Biochemist: The target is an SCP2 sterol-binding domain-containing protein from Haloarculaceae: MAIDIVNEREAWINEWMNKVNTESDYHETGQGWGEGFNGDFVFEVEVDDEYQEAKQYTDDDIENGIAFFAEVSDGEVHDATPIDVDDIAEYDYGFNYHGTYSNWKELIKQNIGPIDGLMSGQFEIEGDMQKILQWSDGASSLANASGMVETSFPEEEA

The starting nanobody, numbered sequentially, is: QVQLQESGGGLVQSGGSLRLSCAASRNISILRAMGWYRQAPGNQRELVASIYRNGNTIYVDSVKGRFTISRDIAENTVYLQMNSLNPEDTAVYYCKGVERIGGLHEPYWGKGTQVTVSS

This is the structural model for those sequences.
């Protein structure tokens, strides 16, 4: 059953976590991630025109975008939850990977990779870029898992 | 430190059932995840099932519908109910817990319990 990342955020991030841990190759490509450093992520979806179309099917507590906090180490996601974008600074993350809804949609559809997205400027990262590059296969595994989630984009069906 | 102690392994005939237990030395409600892994001779340790702080569970495909992970927070114990066992389930089963300390994730492993399924 397809899941709407904007309007069914809890279900979406839980399914992503399940895909990472049971169906992706992140067990292999993420080995060692978070050893000696905070490997936890915020994923932040920023407002753009397409986001405004997508959220018109939801309550207004997602007015400023959506975000997720994921606890990631040694080839596994240990917890993942939606968080309020206004509360991001309260979470102890090592990395914030952020971009607009349109760019996130391209990543989920597997039209861009997570490293290519950083190089092109479609995404930005707060955190140690050298770690991201050193574990670039791990980053790709996490992004590939988002493509394993059957995601609905209701704004595209209107 | 969290100490984990598995029990409930043993020899069972194909089609049988076993229930594994993993007792933790501390309150398991603070652990981000607890899970069962297994290692057959000549293989790497692999995930079997996990239960997360929010109560969500996951299973690898080879055990879906046959195995059930559960927890008893009051008893600080995680269980793996294994039904319809077959010889391919033969392995040492390990309990794993994960604690988040200062932005780092600390894994804790039990010593393992042998499960042997005869044909």
């Amino acid at each position: 059953m397809a899941i709407d990342i904007v309007n069914e955020r809890e279900a979406w991030i839980n399914e992503w976590m399940n895909k990472v841990n049971t169906e992706s190759d992140y067990h292999e490509t993420g080995q060692g991630w978070g050893e000696g450093f905070n490997g936890d992520f915020v994923f932040e979806v920023e407002v753009d025109d397409e986001y405004q179309e997508a959220k018109q099917y939801t309550d207004d507590d997602i007015e400023n975008g959506i975000a997720f906090f994921a606890e990631v180490s040694d080839g596994e996601v240990h917890d993942a939850t939606p968080i309020d974008v206004d509360d991001i600074a309260e979470y102890d993350y090592g990395f914030n990977y952020h971009g607009t809804y349109s760019n996130w949609k391209e990543l989920i559809k597997q039209n861009i990779g997570p490293i290519d997205g950083l190089m092109s400027g479609q995404f930005e990262i707060e955190g140690d870029m050298q770690k991201i590059l050193q574990w670039s296969d791990g980053a790709s595994s996490l992004a590939n898992a988002s493509g394993m989630v059957e995601t609905s984009f209701p704004e595209e069906e209107a | 430190q969290v100490q984990l102690q598995e029990s409930g392994g043993g020899l069972v005939q194909s089609g049988g059932s076993l229930r594994l237990s993993c007792a933790a030395s501390r309150n398991i409600s603070i652990l981000r995840a607890m899970g069962w892994y297994r290692q057959a001779p000549g293989n790497q340790r692999e995930l079997v099932a996990s239960i997360y702080r929010n109560g969500n569970t996951i299973y690898v495909d080879s055990v879906k519908g046959r195995f059930t992970i559960s927890r008893d927070i009051a008893e600080n114990t995680v269980y793996l109910q294994m039904n319809s066992l077959n010889p391919e389930d033969t392995a040492v089963y390990y309990c794993k817990g994960v604690e988040r300390i200062g932005g780092l994730h600390e894994p804790y492993w039990g010593k393992g319990t042998q499960v042997t399924v005869s044909s």

Structural biologist: Every structure and binding effect here is a computational judgment of a predicted interface, not a measurement.

Biochemist: The first candidate changes the binder's Asn54 to Asp in CDR2, plus Gly103 to Glu and Leu104 to Ile in CDR3. What do the old residues touch?

Structural biologist: Asn54 grazes the target's Asn14, Gly103 skims its Phe37 to Asp40 loop and Asp92, and Leu104 rests on its Gly36 and Phe37. The calculation strongly disfavors this candidate and finds no reliable pose. Adding two carboxylates near an acidic surface may cause repulsion.

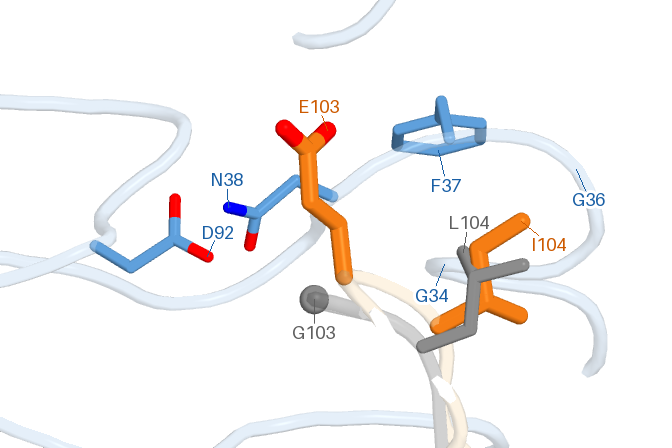
Leu104 to Ile and Gly103 to Glu near target Gly36, Phe37 and Asp92, with old side chains gray, new ones orange and target residues blue. Each close-up shows one of several predicted models, with close polar atoms joined by dashes; only those that persist from model to model count as bonds in the text.

Biochemist: What about Tyr52 to Phe with Arg53 to Ser, in CDR2?

Structural biologist: Tyr52 lies against the target's Met17 and His78 and hydrogen-bonds to its Asn21 and Glu76, while Arg53 pairs with its Asp79. This is a poorer predicted binder, with uncertain placement. Losing the hydroxyl, the positive charge or both could explain it.

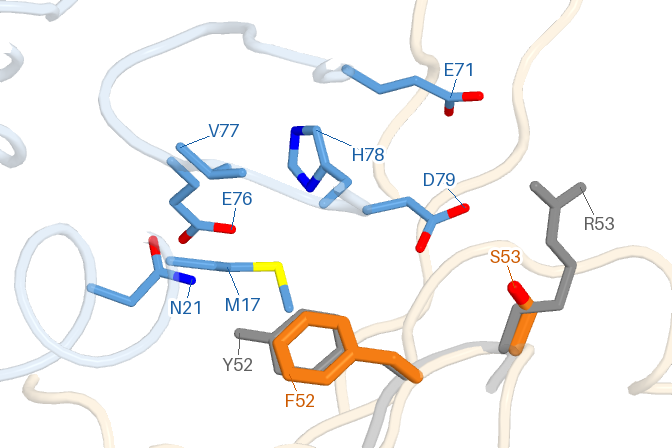
Tyr52 to Phe and Arg53 to Ser beside target Met17, Glu76 and Asp79.

Biochemist: And Tyr52 to Asn with Leu104 to Ile?

Structural biologist: That alters the same tyrosine and the leucine on the target's Gly36 and Phe37. The calculation disfavors it. Ile104 keeps those partners, but Asn52 trades the tyrosine's contacts for a hydrogen bond to target Asp79, so lost packing may be the cost.

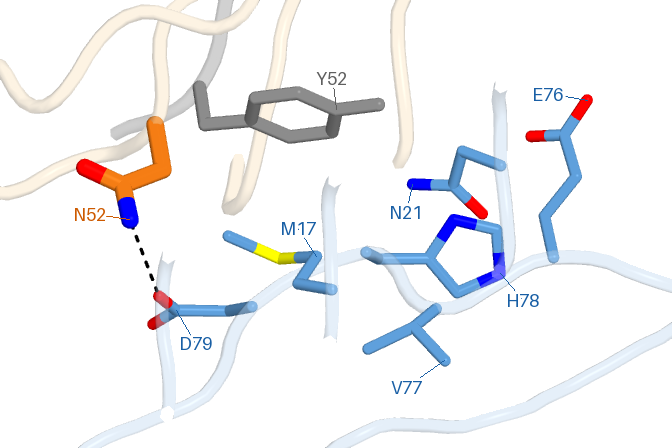
Tyr52 to Asn near target Met17, His78 and Asp79.

Biochemist: Suppose we take Tyr52 to Leu and Asn54 to Arg.

Structural biologist: Tyr52 gives up its ring and hydroxyl, and Asn54 has only its light touch on target Asn14. This is a far better predicted binder and becomes the template, our running best. Leu52 still meets the target's His78. Arg54 forms salt bridges with its Glu10 and Asp79 and hydrogen-bonds to Asn14 and the Ala80 backbone. A long, positive side chain seems to suit this acidic patch, though Leu52 may contribute.

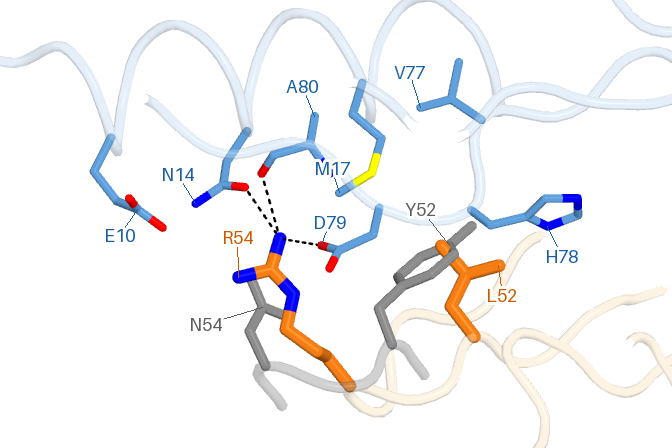
Tyr52 to Leu and Asn54 to Arg among target Glu10, Asn14, His78 and Asp79.

Biochemist: How do Ser50 to Asp in CDR2 and Arg100 to Tyr in CDR3 fare?

Structural biologist: In the template, Ser50 hydrogen-bonds to the target's Glu76, and Arg100 pairs with its Asp40 and Glu71 and bonds to the Asp92 backbone. The pair is heavily disfavored, with no dependable complex predicted. Putting an acid beside Glu76 and removing a positive charge both plausibly hurt.

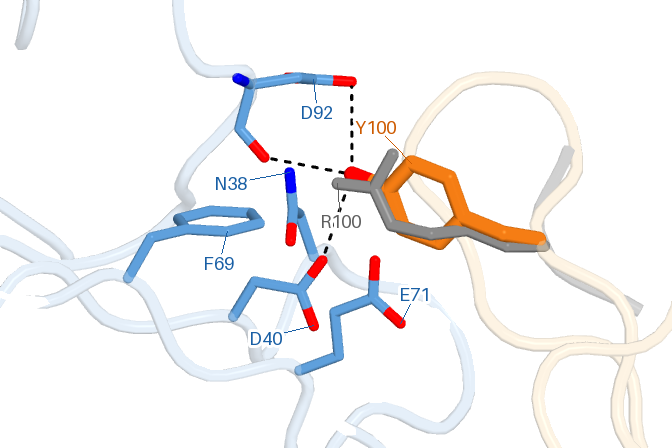
Arg100 to Tyr near target Asp40, Glu71 and Asp92.

Biochemist: Take Ala33 to Thr in CDR1, with Ile58 to Gln in CDR2.

Structural biologist: Ala33 only brushes the target's Glu76 and His78, while Ile58 leans on its Asn21 and Glu76. The calculation favors this candidate, making it the template. Thr33 nestles against target His78, and Gln58 lies along Asn18 and Asn21, hydrogen-bonding to the latter. An amide may suit that polar helix face, but other contacts shift too, so the credit is unclear.

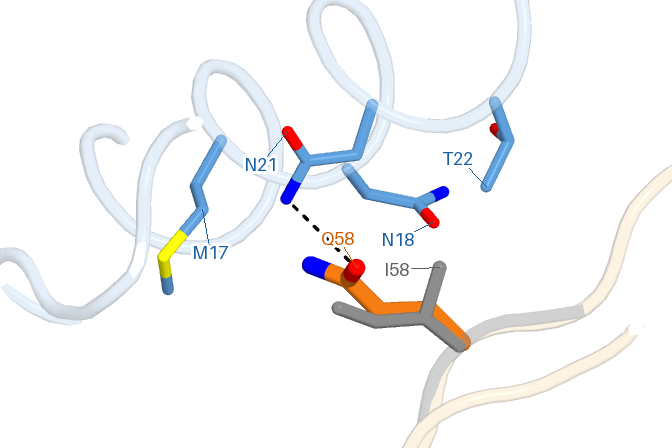
Ile58 to Gln beside target Asn18 and Asn21, with the old binder laid onto the new pose.

Biochemist: What happens with Arg54 to Ser and Gln58 to Asn?

Structural biologist: Arg54 now pairs with the target's Asp79 and touches its Thr81, and Gln58 bonds to its Asn21. The result is a much poorer predicted binder. Ser54 makes no lasting contact, Asn58 touches target Asn18 and Thr22 without that bond, and the binder's Arg53 loses its salt bridge to Asp79. Reach and charge probably both matter.

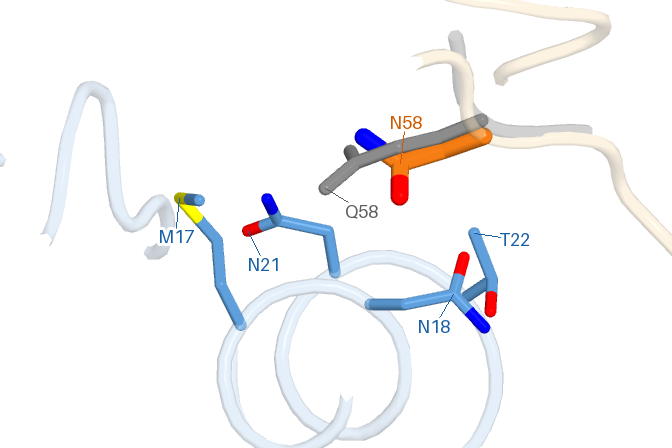
Gln58 to Asn beside target Asn18, Asn21 and Thr22.

Biochemist: And Leu52 to Ile with Leu104 to Gly?

Structural biologist: Leu52 currently sits against the target's Met17, and Leu104 covers its Gly36 and Phe37. This candidate is disfavored by the calculation. Ile52 still reaches Met17, but Gly104 has no side chain to cover the loop, which seems the likelier cause.

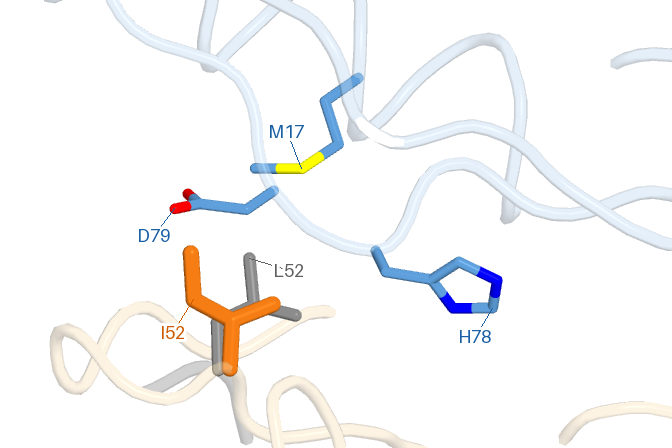
Leu52 to Ile near target Met17, His78 and Asp79.

Biochemist: Consider Leu52 to Val, Asn56 to Leu and Pro107 to Ala.

Structural biologist: Leu52 contacts the target's Met17, Asn56 in CDR2 grazes its Asn14 and Met17, and Pro107 in CDR3 has no regular partner. This is a better predicted binder and takes over as template. Val52 keeps Met17, Leu56 settles against Asn14, and Ala107 stays uninvolved. The binder's Arg54 regains target Glu10 and Asn14, suggesting that CDR2 fits more snugly, though no change is isolated.

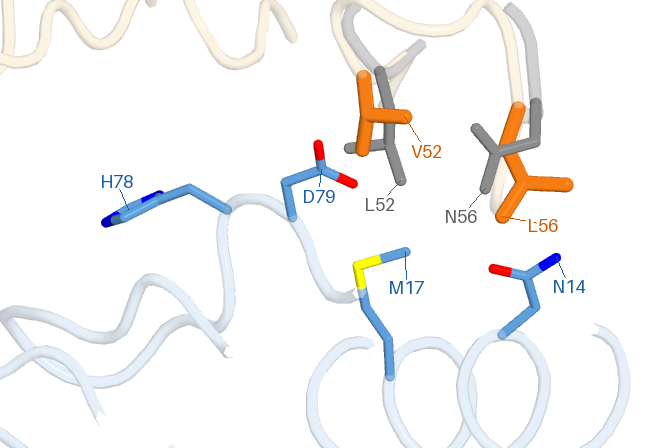
Leu52 to Val and Asn56 to Leu by target Asn14 and Met17.

Biochemist: What of Thr33 to Ser with Arg54 to Asn?

Structural biologist: Thr33 by now only skims the target's Glu76 and His78, whereas Arg54 engages its Glu10, Asn14, Asp79 and Ala80. The calculation disfavors the pair. Ser33 gains a hydrogen bond to His78, but Asn54 merely brushes Asn14, and the lost salt bridges probably outweigh that gain.

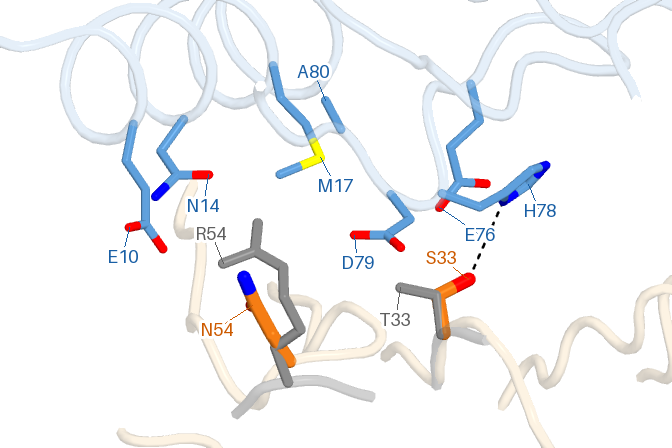
Arg54 to Asn and Thr33 to Ser near target Glu10, Asn14, His78 and Asp79.

Biochemist: How about Leu56 to Phe, Arg100 to Ser and Leu104 to Lys?

Structural biologist: Leu56 rests on the target's Asn14, Arg100 pairs with its Asp40 and Asp92 while lying against Glu71, and Leu104 covers its Gly36 and Phe37. Together they give a far poorer predicted binder, without a trustworthy pose. Giving up both salt bridges and greasy packing in CDR3 could account for that, so Phe56 is hard to judge.

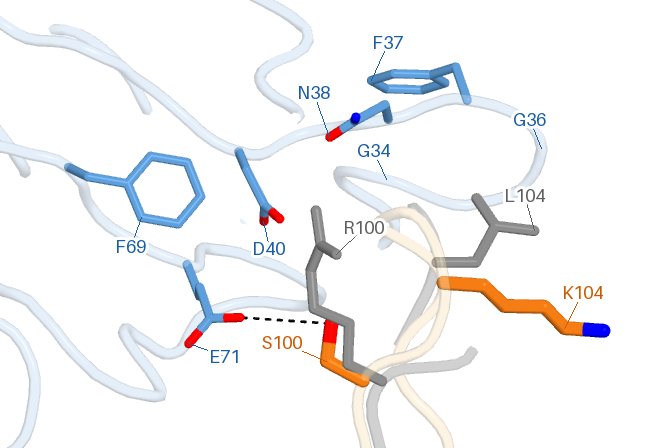
Arg100 to Ser and Leu104 to Lys near target Phe37, Asp40 and Glu71.

Biochemist: And Ser29 to Leu in CDR1 with Gly102 to Arg in CDR3?

Structural biologist: Neither old residue holds a consistent contact. Predicted binding is about the same, so the template stays. Leu29 finds no partner and Arg102 only grazes target Asp92. Extra positive charge apparently adds little unless it pairs closely with an acid.

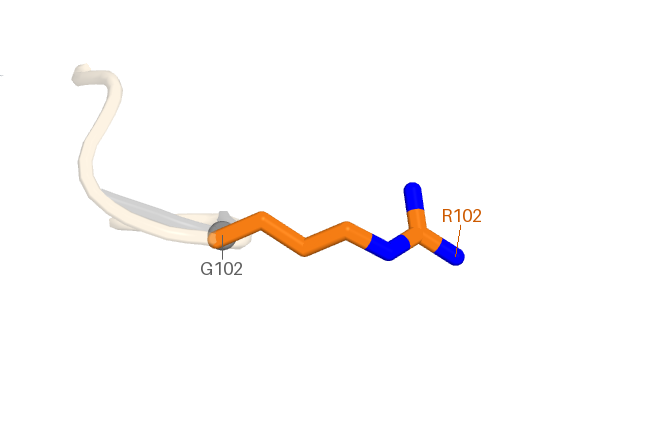
Gly102 to Arg, with no target residue close enough to be drawn.

Biochemist: What follows from Arg54 to Pro and Leu56 to Val?

Structural biologist: Both touch the target's Asn14, and Arg54 also bridges its Glu10 and Asp79. The calculation strongly disfavors this candidate. Pro54 holds no contact, Val56 scarcely reaches the helix, and the binder's Val52 leaves target Met17. Besides removing the charge, proline may distort the loop.

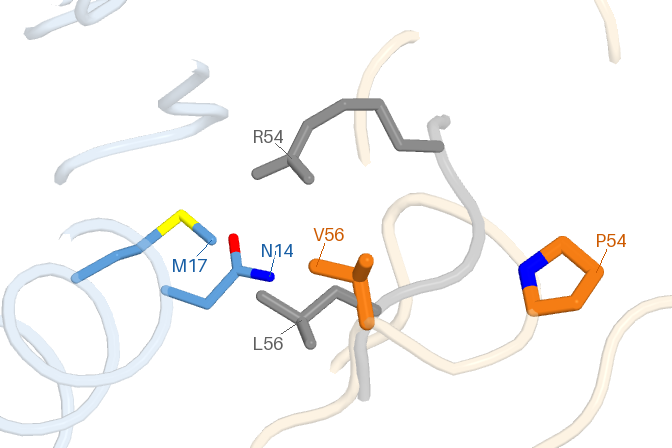
Arg54 to Pro and Leu56 to Val near target Asn14 and Met17, with the old binder laid onto the new pose.

Biochemist: Take Lys96 to Arg with Gly103 to Ser, both in CDR3.

Structural biologist: Lys96 forms a salt bridge with the target's Glu76, and Gly103 hovers by its Asn38 and Asp92. The calculation is essentially indifferent, and the template stands. Arg96 keeps the bridge, so either positive residue seems to serve. Ser103 touches Asn38 and hydrogen-bonds to Asp92, but those contacts bring no evident gain.

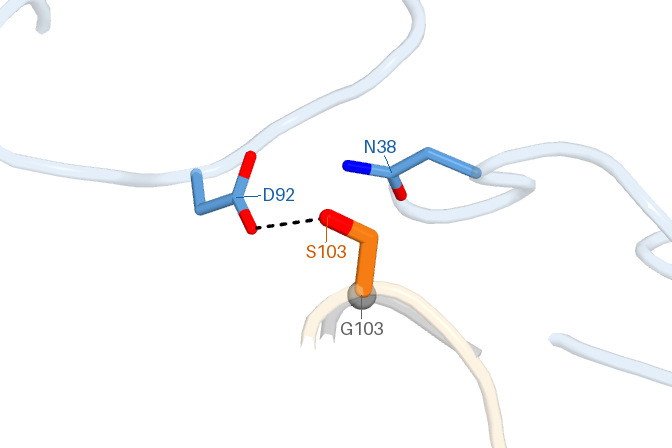
Gly103 to Ser beside target Asn38 and Asp92.

Biochemist: And Lys96 to Glu with Leu104 to Ser?

Structural biologist: Those replace the partner of target Glu76 and the cover over its Gly36 and Phe37. This is a much poorer predicted binder, with no convincing placement. Glu96 would probably repel Glu76, and a small, polar serine offers the phenylalanine little.

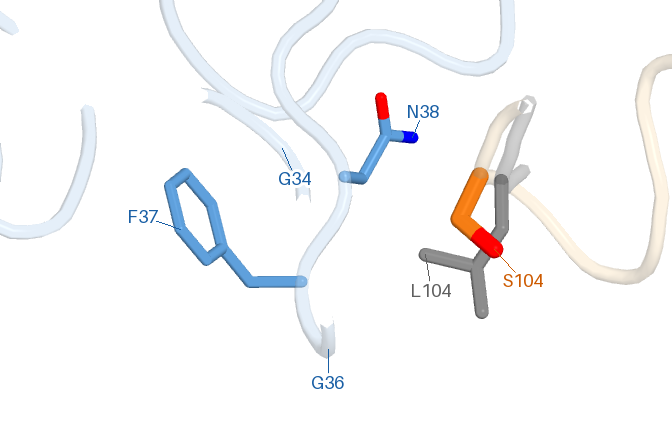
Leu104 to Ser near target Gly36 and Phe37.

Biochemist: What about Arg100 to Leu with Gly103 to Ala?

Structural biologist: Arg100 links the target's Asp40 and Asp92, and Gly103 lightly touches the loop around its Asn38. The pair is sharply disfavored, and the modelled pose is unreliable. Since serine is tolerated at 103, losing the arginine's charge is the likelier explanation.

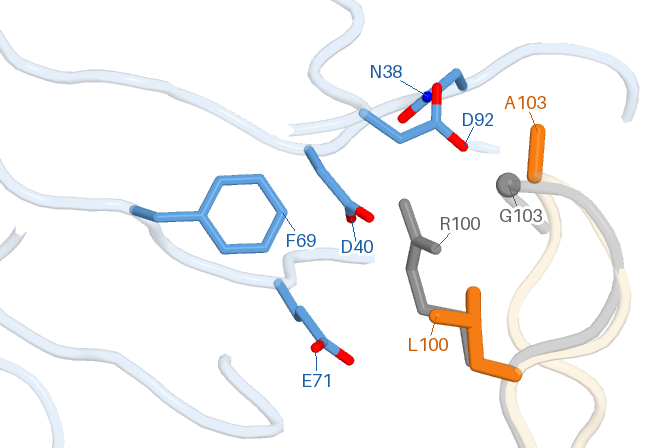
Arg100 to Leu and Gly103 to Ala near target Asp40, Glu71 and Asp92, with the variant laid onto the earlier design's pose.

Biochemist: Which design comes out best overall?

Structural biologist: The template carrying Thr33, Val52, Arg54, Leu56, Gln58 and Ala107. It is a far better predicted binder than the start, with a confidently modelled interface: QVQLQESGGGLVQSGGSLRLSCAASRNISILRTMGWYRQAPGNQRELVASIVRRGLTQYVDSVKGRFTISRDIAENTVYLQMNSLNPEDTAVYYCKGVERIGGLHEAYWGKGTQVTVSS

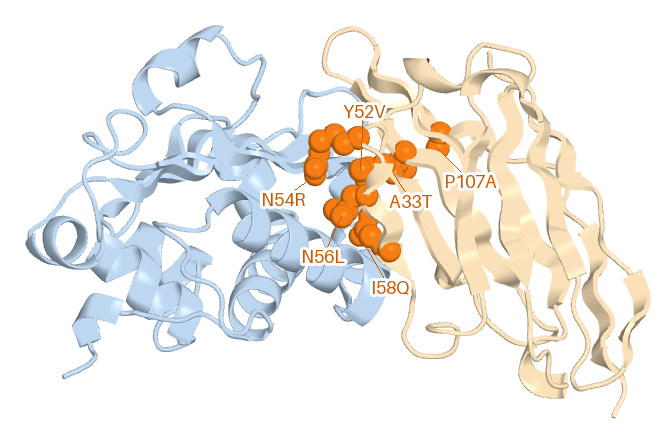
The final complex, with the target pale blue, the binder pale orange and side chains that differ from the start as orange spheres.

Biochemist: So what does this target want from a binder?

Structural biologist: The predictions favor positive side chains placed directly against its acids: the binder's Arg54 at target Glu10 and Asp79, Arg100 at Asp40 and Asp92, and Lys or Arg at 96 facing Glu76. They also favor aliphatic packing, with Val or Leu at 52 on target Met17, Leu56 on Asn14 and Leu104 on Gly36 and Phe37, alongside Gln58 bonding to Asn21. The binder's Arg32, Tyr37, Val98 and His105, never varied, complete the contact with target Glu71, Glu76 and His78.

The predictions argue against adding acids near this negative surface, replacing Arg54 or Arg100 with neutral residues, or giving up Leu104. Because changes always come in groups, these preferences remain inferences.